Client: Which surface does this nanobody cover? The target is an Erysipelotrichales protein containing a resolvase/invertase-type recombinase catalytic domain.

Target sequence: MKQQRAWIHCRVLAESSRNLLNYQEEVLSNLADDNNLKIVGVTKSISSGKNFNSFDMQKLITHIKRHDIDIILVTSRKRISIYDDLYEEFEMLCKMHDVLIISLKDIEDIISNIFSNC

Starting nanobody: QVQLVESGGGLAQAGGSLRLSCAASGRTFSIIDMAWFRQPPGKEREFVAAGVRYLGSTYYADSVKGRFTISRDNAKNTVYLQMNSLKPEDTAVYYCAALDYNLAGGDYGFSYWGQGTQVTVSS

The two are predicted to dock like this:
């Protein structure tokens, strides 16, 4: 059985929220460990989320294209982009390279909808 | 793309225990939830238990809380249902089901289903 390779991506808008980068990394690292995922990279960015020009986002994209990653872990889609159409472009790039994006918020929303009356 | 195989069903006496297994094979990395359903004789299929892969949360039908425990082995892509304190009312065909993350955006149904395994509890 092949251990899946995970990349942790963290982003906040401003320096005043820098401590939230450590929170995002901690939560996602624990998730990776609990699911026997090999952490192969981490990006922590202070950027607007309006484009992919940051050094950290370009680094992540490079590794996606090199097929170094099986899974990208984020706390929410907005860590990738605040714009839905730009997120969809990133998602398409990931699909082209067999990379799955796992967003904790998305999973929470899906599961909550299924089991809201349990 | 994903195949689910149940095992561990059989005959038990009331008050006894059984352990069901469901092994997933194929392209399983996008499976985010595995669940057990059951169909009692002459009744509709009903939810029993579910385990969310990446969040670790578990959900149980009220009729089985405290008696059944769902667990998983992520390395084997296998989920288990430990059934304790069995009652004749637990007699059913038990089905394993899996939810694919890629299909979750507009589809609330489970994407894959096993063939089922019979559990019979006698008094």
């Amino acid at each position: 059985m092949k251990q899946q390779r995970a990349w942790i991506h963290c982003r906040v808008l401003a320096e005043s929220s820098r401590n939230l980068l450590n929170y995002q990394e901690e939560v996602l690292s624990n998730l990776a460990d609990d699911n026997n995922l090999k952490i192969v990279g981490v990006t922590k960015s202070i950027s607007s989320g309006k484009n992919f020009n940051s050094f950290d986002m370009q680094k992540l994209i490079t590794h996606i294209k090199r097929h170094d990653i099986d899974i990208i872990l984020v706390t929410s889609r907005k860590r990738i982009s605040i714009y839905d159409d730009l997120y969809e472009e990133f998602e398409m790039l990931c699909k082209m390279h067999d990379v799955l994006i796992i967003s904790l918020k998305d999973i929470e929303d899906i599961i909550s909808n299924i089991f809201s009356n349990c | 793309q994903v195949q689910l195989v149940e095992s561990g069903g059989g005959l038990a006496q009331a008050g006894g225990s059984l352990r069901l297994s469901c092994a997933a094979s194929g392209r399983t990395f996008s499976i985010i939830d595995m669940a057990w359903f059951r169909q009692p004789p002459g009744k509709e299929r009903e939810f029993v238990a579910a385990g969310v892969r990446y969040l670790g949360s578990t959900y149980y039908a009220d009729s089985v809380k405290g008696r059944f425990t769902i667990s998983r082995d992520n390395a084997k892509n296998t989920v288990y249902l430990q059934m304790n304190s069995l009652k004749p009312e637990d007699t059913a065909v038990y089905y394993c089901a899996a939810l694919d993350y890629n299909l979750a955006g507009g589809d609330y149904g489970f994407s894959y289903w096993g063939q089922g395994t019979q559990v019979t509890v006698s008094s």

Consultant: It covers a largely hydrophobic patch: the target's helical I107, I110, I111, I114 and F115, a strand around L100 and I102, and a helix bearing L31 and N35. Numbering is sequential along each chain, with no antibody scheme. All structures and outcomes here are model predictions, untested by experiment.

Client: What does G109R in the binder's CDR3 do?

Consultant: Predicted binding is improved. Neither glycine nor arginine holds a steady target contact, but the neighboring binder Y108 now packs against target I110 and hydrogen-bonds to N113, suggesting an indirect effect on the loop. This mutant becomes the running best.

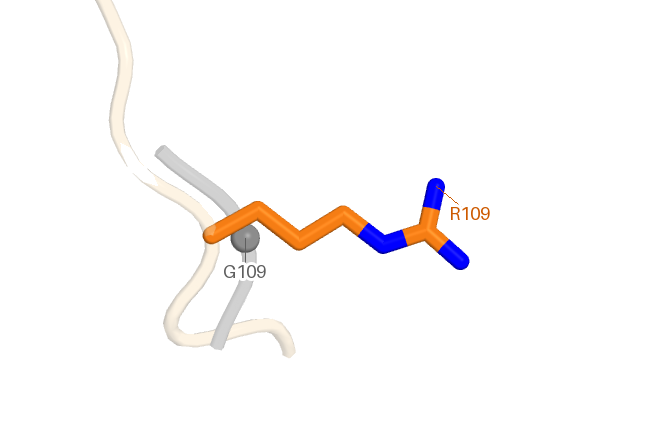
G109R, with no target residue near enough to draw; close-ups show old side chains gray, new ones orange and target residues blue. These views use one predicted model apiece and draw its polar contacts as dashes; the text counts only contacts that most of the models share.

Client: And L55R in CDR2?

Consultant: A large predicted loss. The leucine rests against target I107 and E108, whereas the arginine mutant cannot be placed reliably, so the cause is uncertain.

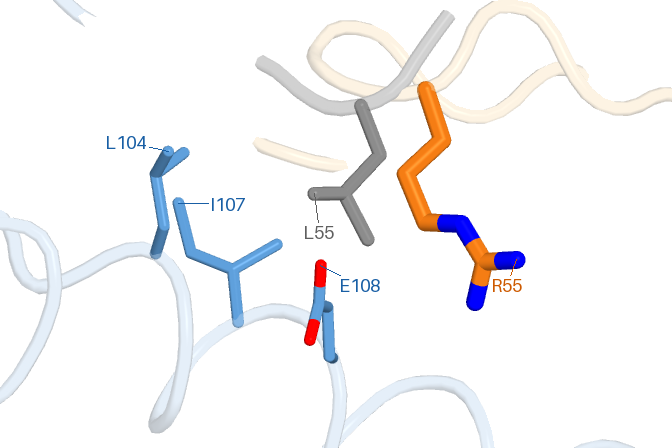
L55R with target L104, I107 and E108.

Client: What about I32F in CDR1?

Consultant: It is predicted to impair binding severely. The isoleucine lies on target I107 and I110. A ring may be hard to fit in these surroundings, but there is no dependable pose to inspect.

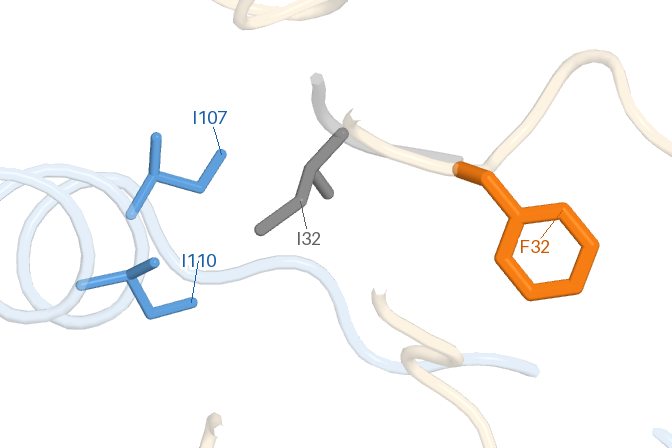
I32F with target I107 and I110.

Client: How does L99Q in CDR3 fare?

Consultant: Predicted binding is reduced. The leucine only grazes target I110, I111 and I114; glutamine makes no lasting contact, and binder Y108 loses its hold on target N113. The leucine may support the loop here.

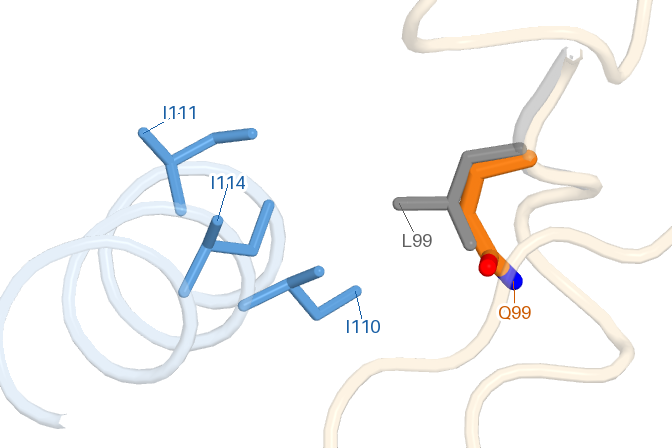
L99Q with target I110, I111 and I114.

Client: And L55V?

Consultant: A predicted loss. The shorter valine keeps target I107 but trades E108 for L104, apparently a poorer fit.

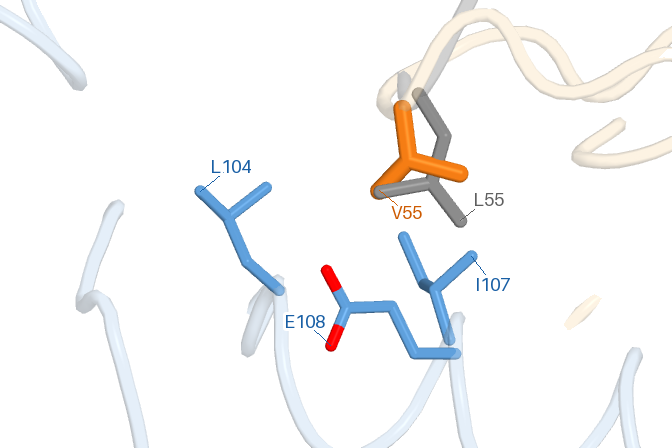
L55V with target L104, I107 and E108.

Client: What about A50M, A104Y and Y108F together?

Consultant: Predicted binding is sharply reduced, and no reliable pose emerges. Binder A50 and A104 sit against target F115 and I110, where larger side chains may crowd, and phenylalanine lacks the hydroxyl Y108 can offer target N113. No single replacement can be blamed.

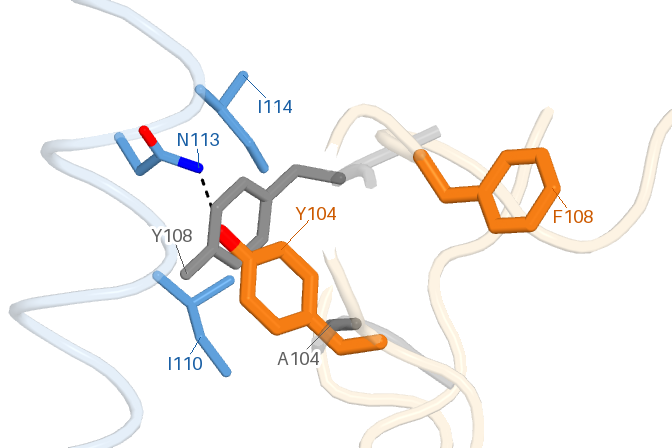
Y108F and A104Y with target I110, N113 and I114.

Client: And Y54N, Y59L and Y108L?

Consultant: These bring a large predicted loss, with no trustworthy pose. Three interface rings disappear: Y54 from target L31, N35, I102 and I107; Y59 from I111 and F115; and Y108 from I110, N113 and I114. Smaller side chains probably cover this patch less well.

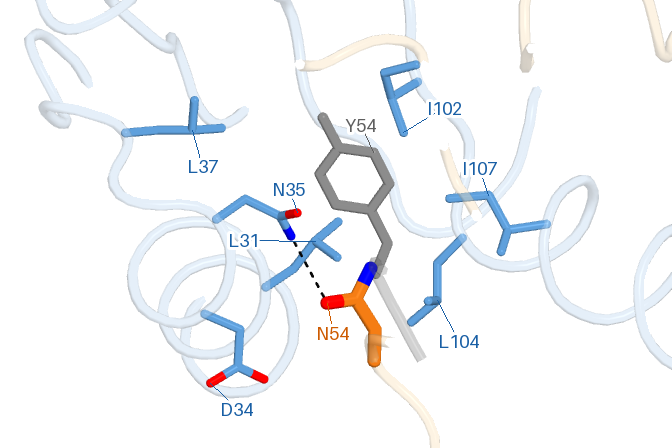
Y54N with target L31, D34, N35, L37, I102, L104 and I107.

Client: What happens with I32F, D33L and G56D?

Consultant: Predicted binding is improved, and all three enter the running best. Binder F32 reaches target I111 as well as I107 and I110, while L33 replaces a charge with a hydrophobic side chain against I111. The gain comes despite binder D56 approaching the like-charged target D34, and binder Y101 leaving target I110. Since I32F alone gives a predicted loss, its company evidently matters.

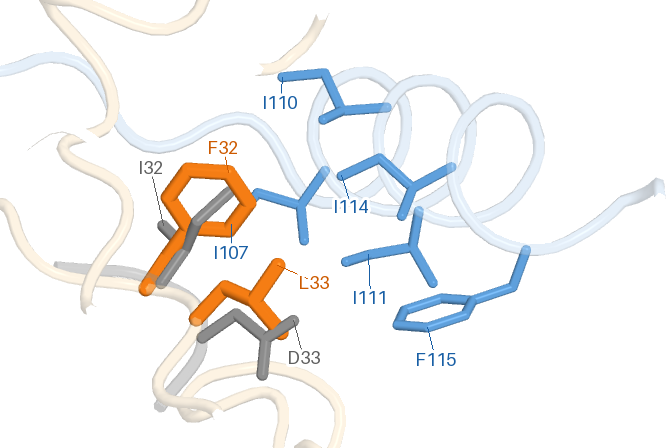
I32F and D33L with target I107, I110, I111, I114 and F115.

Client: What about D56G, Y59S and Y101Q?

Consultant: Predicted binding is greatly reduced, and the pose shifts. Glycine removes the like-charge pairing and its backbone bonds to target N35, but serine scarcely reaches target I111 and F115. Glutamine keeps target L100 and bonds to the I101 backbone, yet gives up the tyrosine's packing on I102 and I107 and bonds to S103 and D106. The missing rings plausibly outweigh any electrostatic relief.

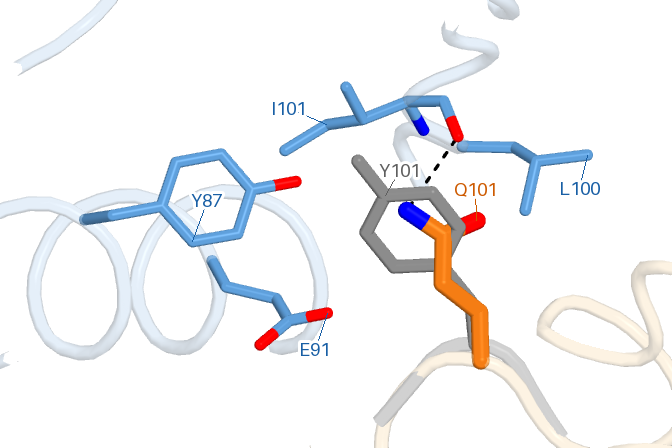
Y101Q with target Y87, E91, L100 and I101, the old binder overlaid on the new pose.

Client: And Y54T alone?

Consultant: It is predicted to impair binding heavily. Tyrosine spans target L31, N35, I102 and I107; threonine retains only L31, and binder L55 loses target I107 and E108. This position appears to need a large side chain.

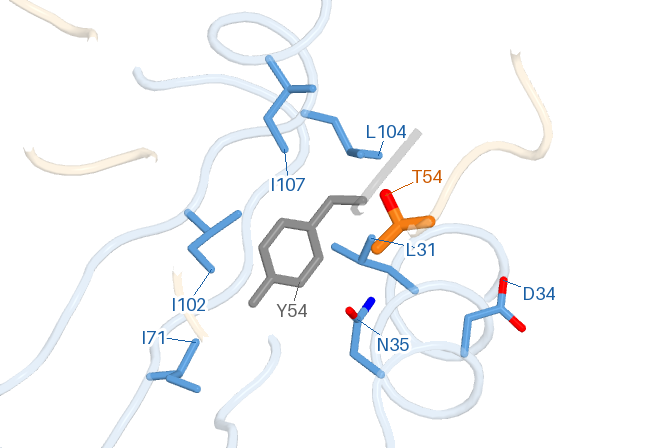
Y54T with target L31, D34, N35, I71, I102, L104 and I107.

Client: What does L55R do on the present running best?

Consultant: This time it gives a predicted gain and is kept. The pose shifts: position 55 exchanges packing on target I107 and E108 for a backbone hydrogen bond to D34, and binder F29 moves from target Q4 onto N35, L37 and I102. The intervening replacements may make this arrangement accessible.

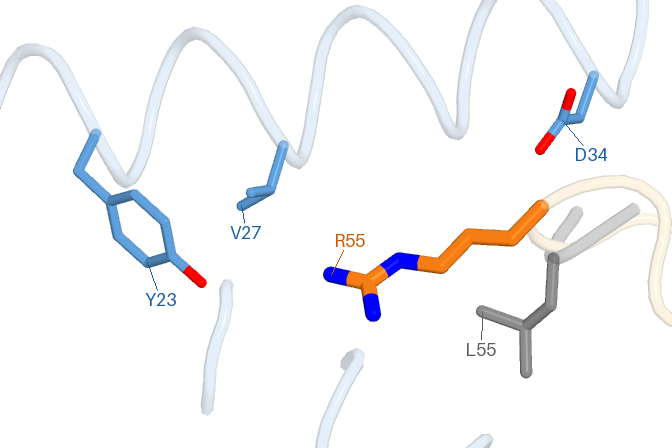
L55R with target Y23, V27 and D34, the old binder overlaid on the new pose.

Client: How about L99Q, N102A and Y108M in CDR3?

Consultant: Predicted binding is essentially unchanged, so the running best stands. Position 99 swaps target I114 for a light touch on I110, alanine loosens the contact with target L100, and methionine keeps target N113 and I114 but loses I110. New backbone bonds from binder F29 and I31 to target N35 may compensate.

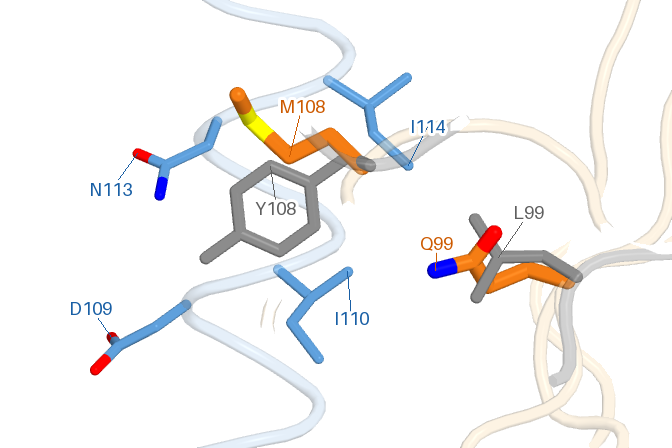
Y108M and L99Q with target D109, I110, N113 and I114.

Client: And L99Q by itself here?

Consultant: Again a predicted loss. Glutamine merely brushes target I110 and I114, where leucine packs against I114, and binder F29 slips off target N35, L37 and I102 toward Q4.

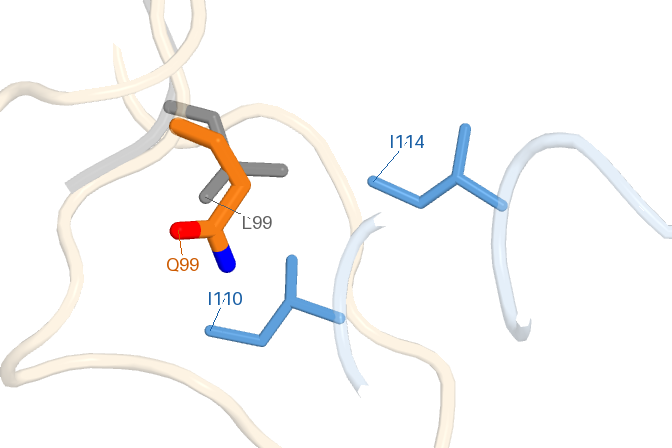
L99Q with target I110 and I114.

Client: And N102A by itself?

Consultant: Predicted binding stays about level, and the replacement is not kept. The contact with target L100 weakens and binder Y101 loses its bond to target D106, so neither seems critical.

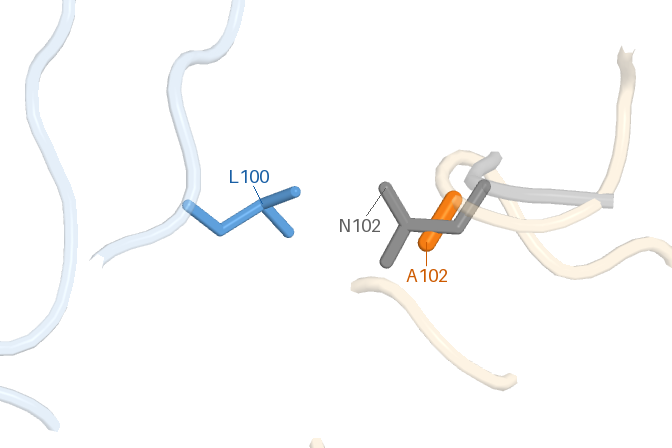
N102A with target L100.

Client: What about F29P in CDR1?

Consultant: A large predicted loss, with a shifted pose. Phenylalanine covers target N35, L37, I71, L100 and I102; proline meets only Q4, and binder Y54 leaves target L104 and E108. Both lost bulk and a constrained backbone could contribute.

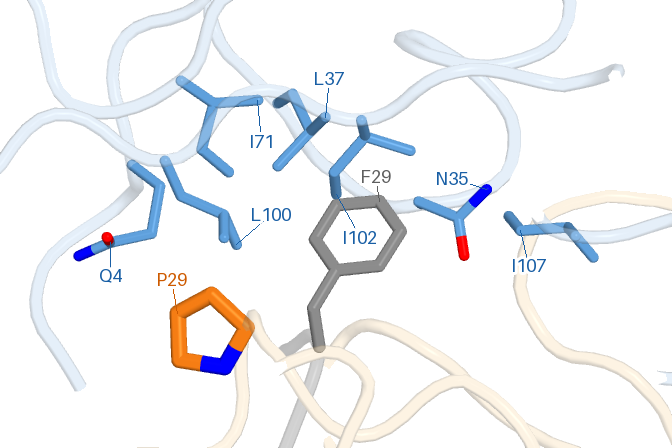
F29P with target Q4, N35, L37, I71, L100, I102 and I107.

Client: And L99Q, N102A and S111H together?

Consultant: They are predicted to improve binding, giving a new running best. Q99 packs against target I110 instead of I114, and A102 just skims target L100. Binder R27 gains target M1, while F29 trades several packing contacts for target Q4 and a backbone bond to N35. Position 111 has no steady contact before or after, and neither other replacement helps alone, so the contacts leave the gain largely unexplained.

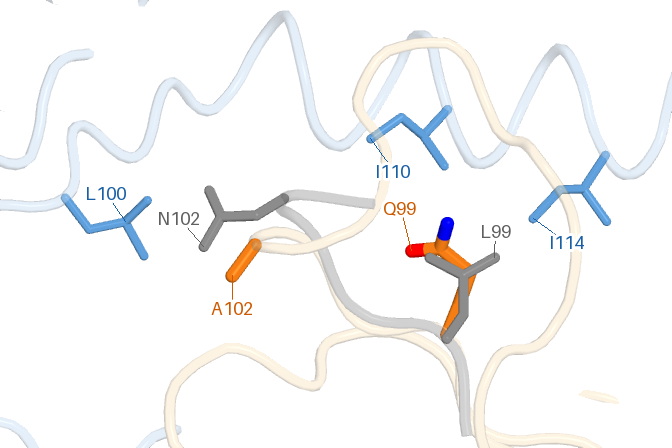
L99Q and N102A with target L100, I110 and I114.

Client: What about R27L, Y59F and Y101W?

Consultant: Predicted binding is strongly reduced. Leucine loses target M1, while phenylalanine keeps I111 and F115. Tryptophan retains much of the tyrosine's packing but loses target I107 and the bond to the S103 backbone. Binder F29 and I31 also lose their bonds to target N35. Y101's exact fit may matter, though this mutant does not isolate it.

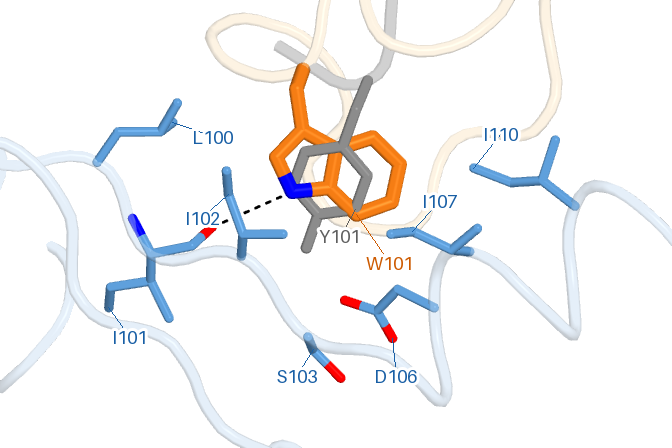
Y101W with target L100, I101, I102, S103, D106, I107 and I110.

Client: And F29N, Y59W and Y108F?

Consultant: The result is a predicted loss. Asparagine keeps target Q4 and I71 but loses M1 and the backbone bond to N35. Tryptophan still covers target I111 and F115, while F108 lets go of I110 and N113. The lost contacts at 29 and 108 are the likelier causes.

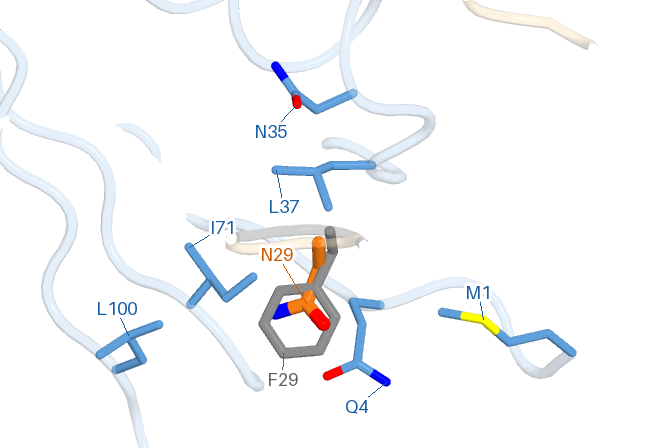
F29N with target M1, Q4, N35, L37, I71 and L100.

Client: Which design is best overall?

Consultant: The one carrying I32F, D33L, L55R, G56D, L99Q, N102A, G109R and S111H. Its predicted binding is greatly improved over the start, and its interface is modelled with confidence.

Final nanobody: QVQLVESGGGLAQAGGSLRLSCAASGRTFSIFLMAWFRQPPGKEREFVAAGVRYRDSTYYADSVKGRFTISRDNAKNTVYLQMNSLKPEDTAVYYCAAQDYALAGGDYRFHYWGQGTQVTVSS

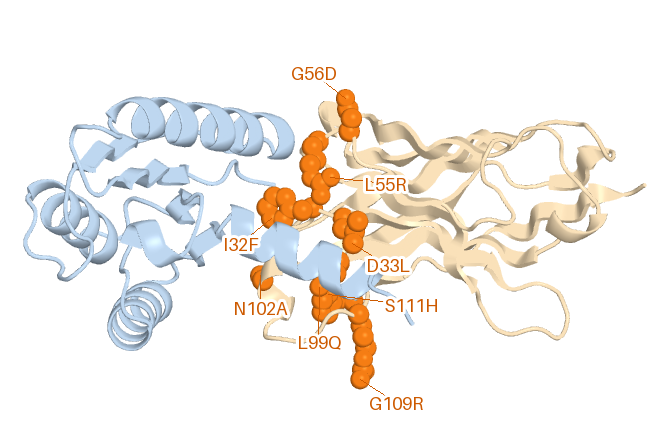
The final complex, with the target pale blue, the binder pale orange and side chains differing from the start as orange spheres.

Client: What does this target want from a binder?

Consultant: The predictions favor broad aromatic coverage of its hydrophobic patch. Binder Y54 covers target L31, L104 and I107, F32 covers L31, I102 and I107, and F29 reaches M1, Q4 and I71. Binder Y101 packs along target L100 and I102 while hydrogen-bonding to the strand's backbone. Along the helix, binder L33, F47, A50, V52 and Y59 supply nonpolar surface for target I111 and F115, and Y108 meets I110 and N113. Polar partners suit the rim, where binder R55 ends up in a salt bridge with target E108, and CDR1 backbone groups bond to target N35.

The predictions argue against shrinking binder Y54 or putting proline at 29 and, less certainly, against replacing Y101, shrinking Y59 or enlarging A50 and A104. They favor I32F, L55R and L99Q only alongside certain other replacements, so judge each in the design that will carry it.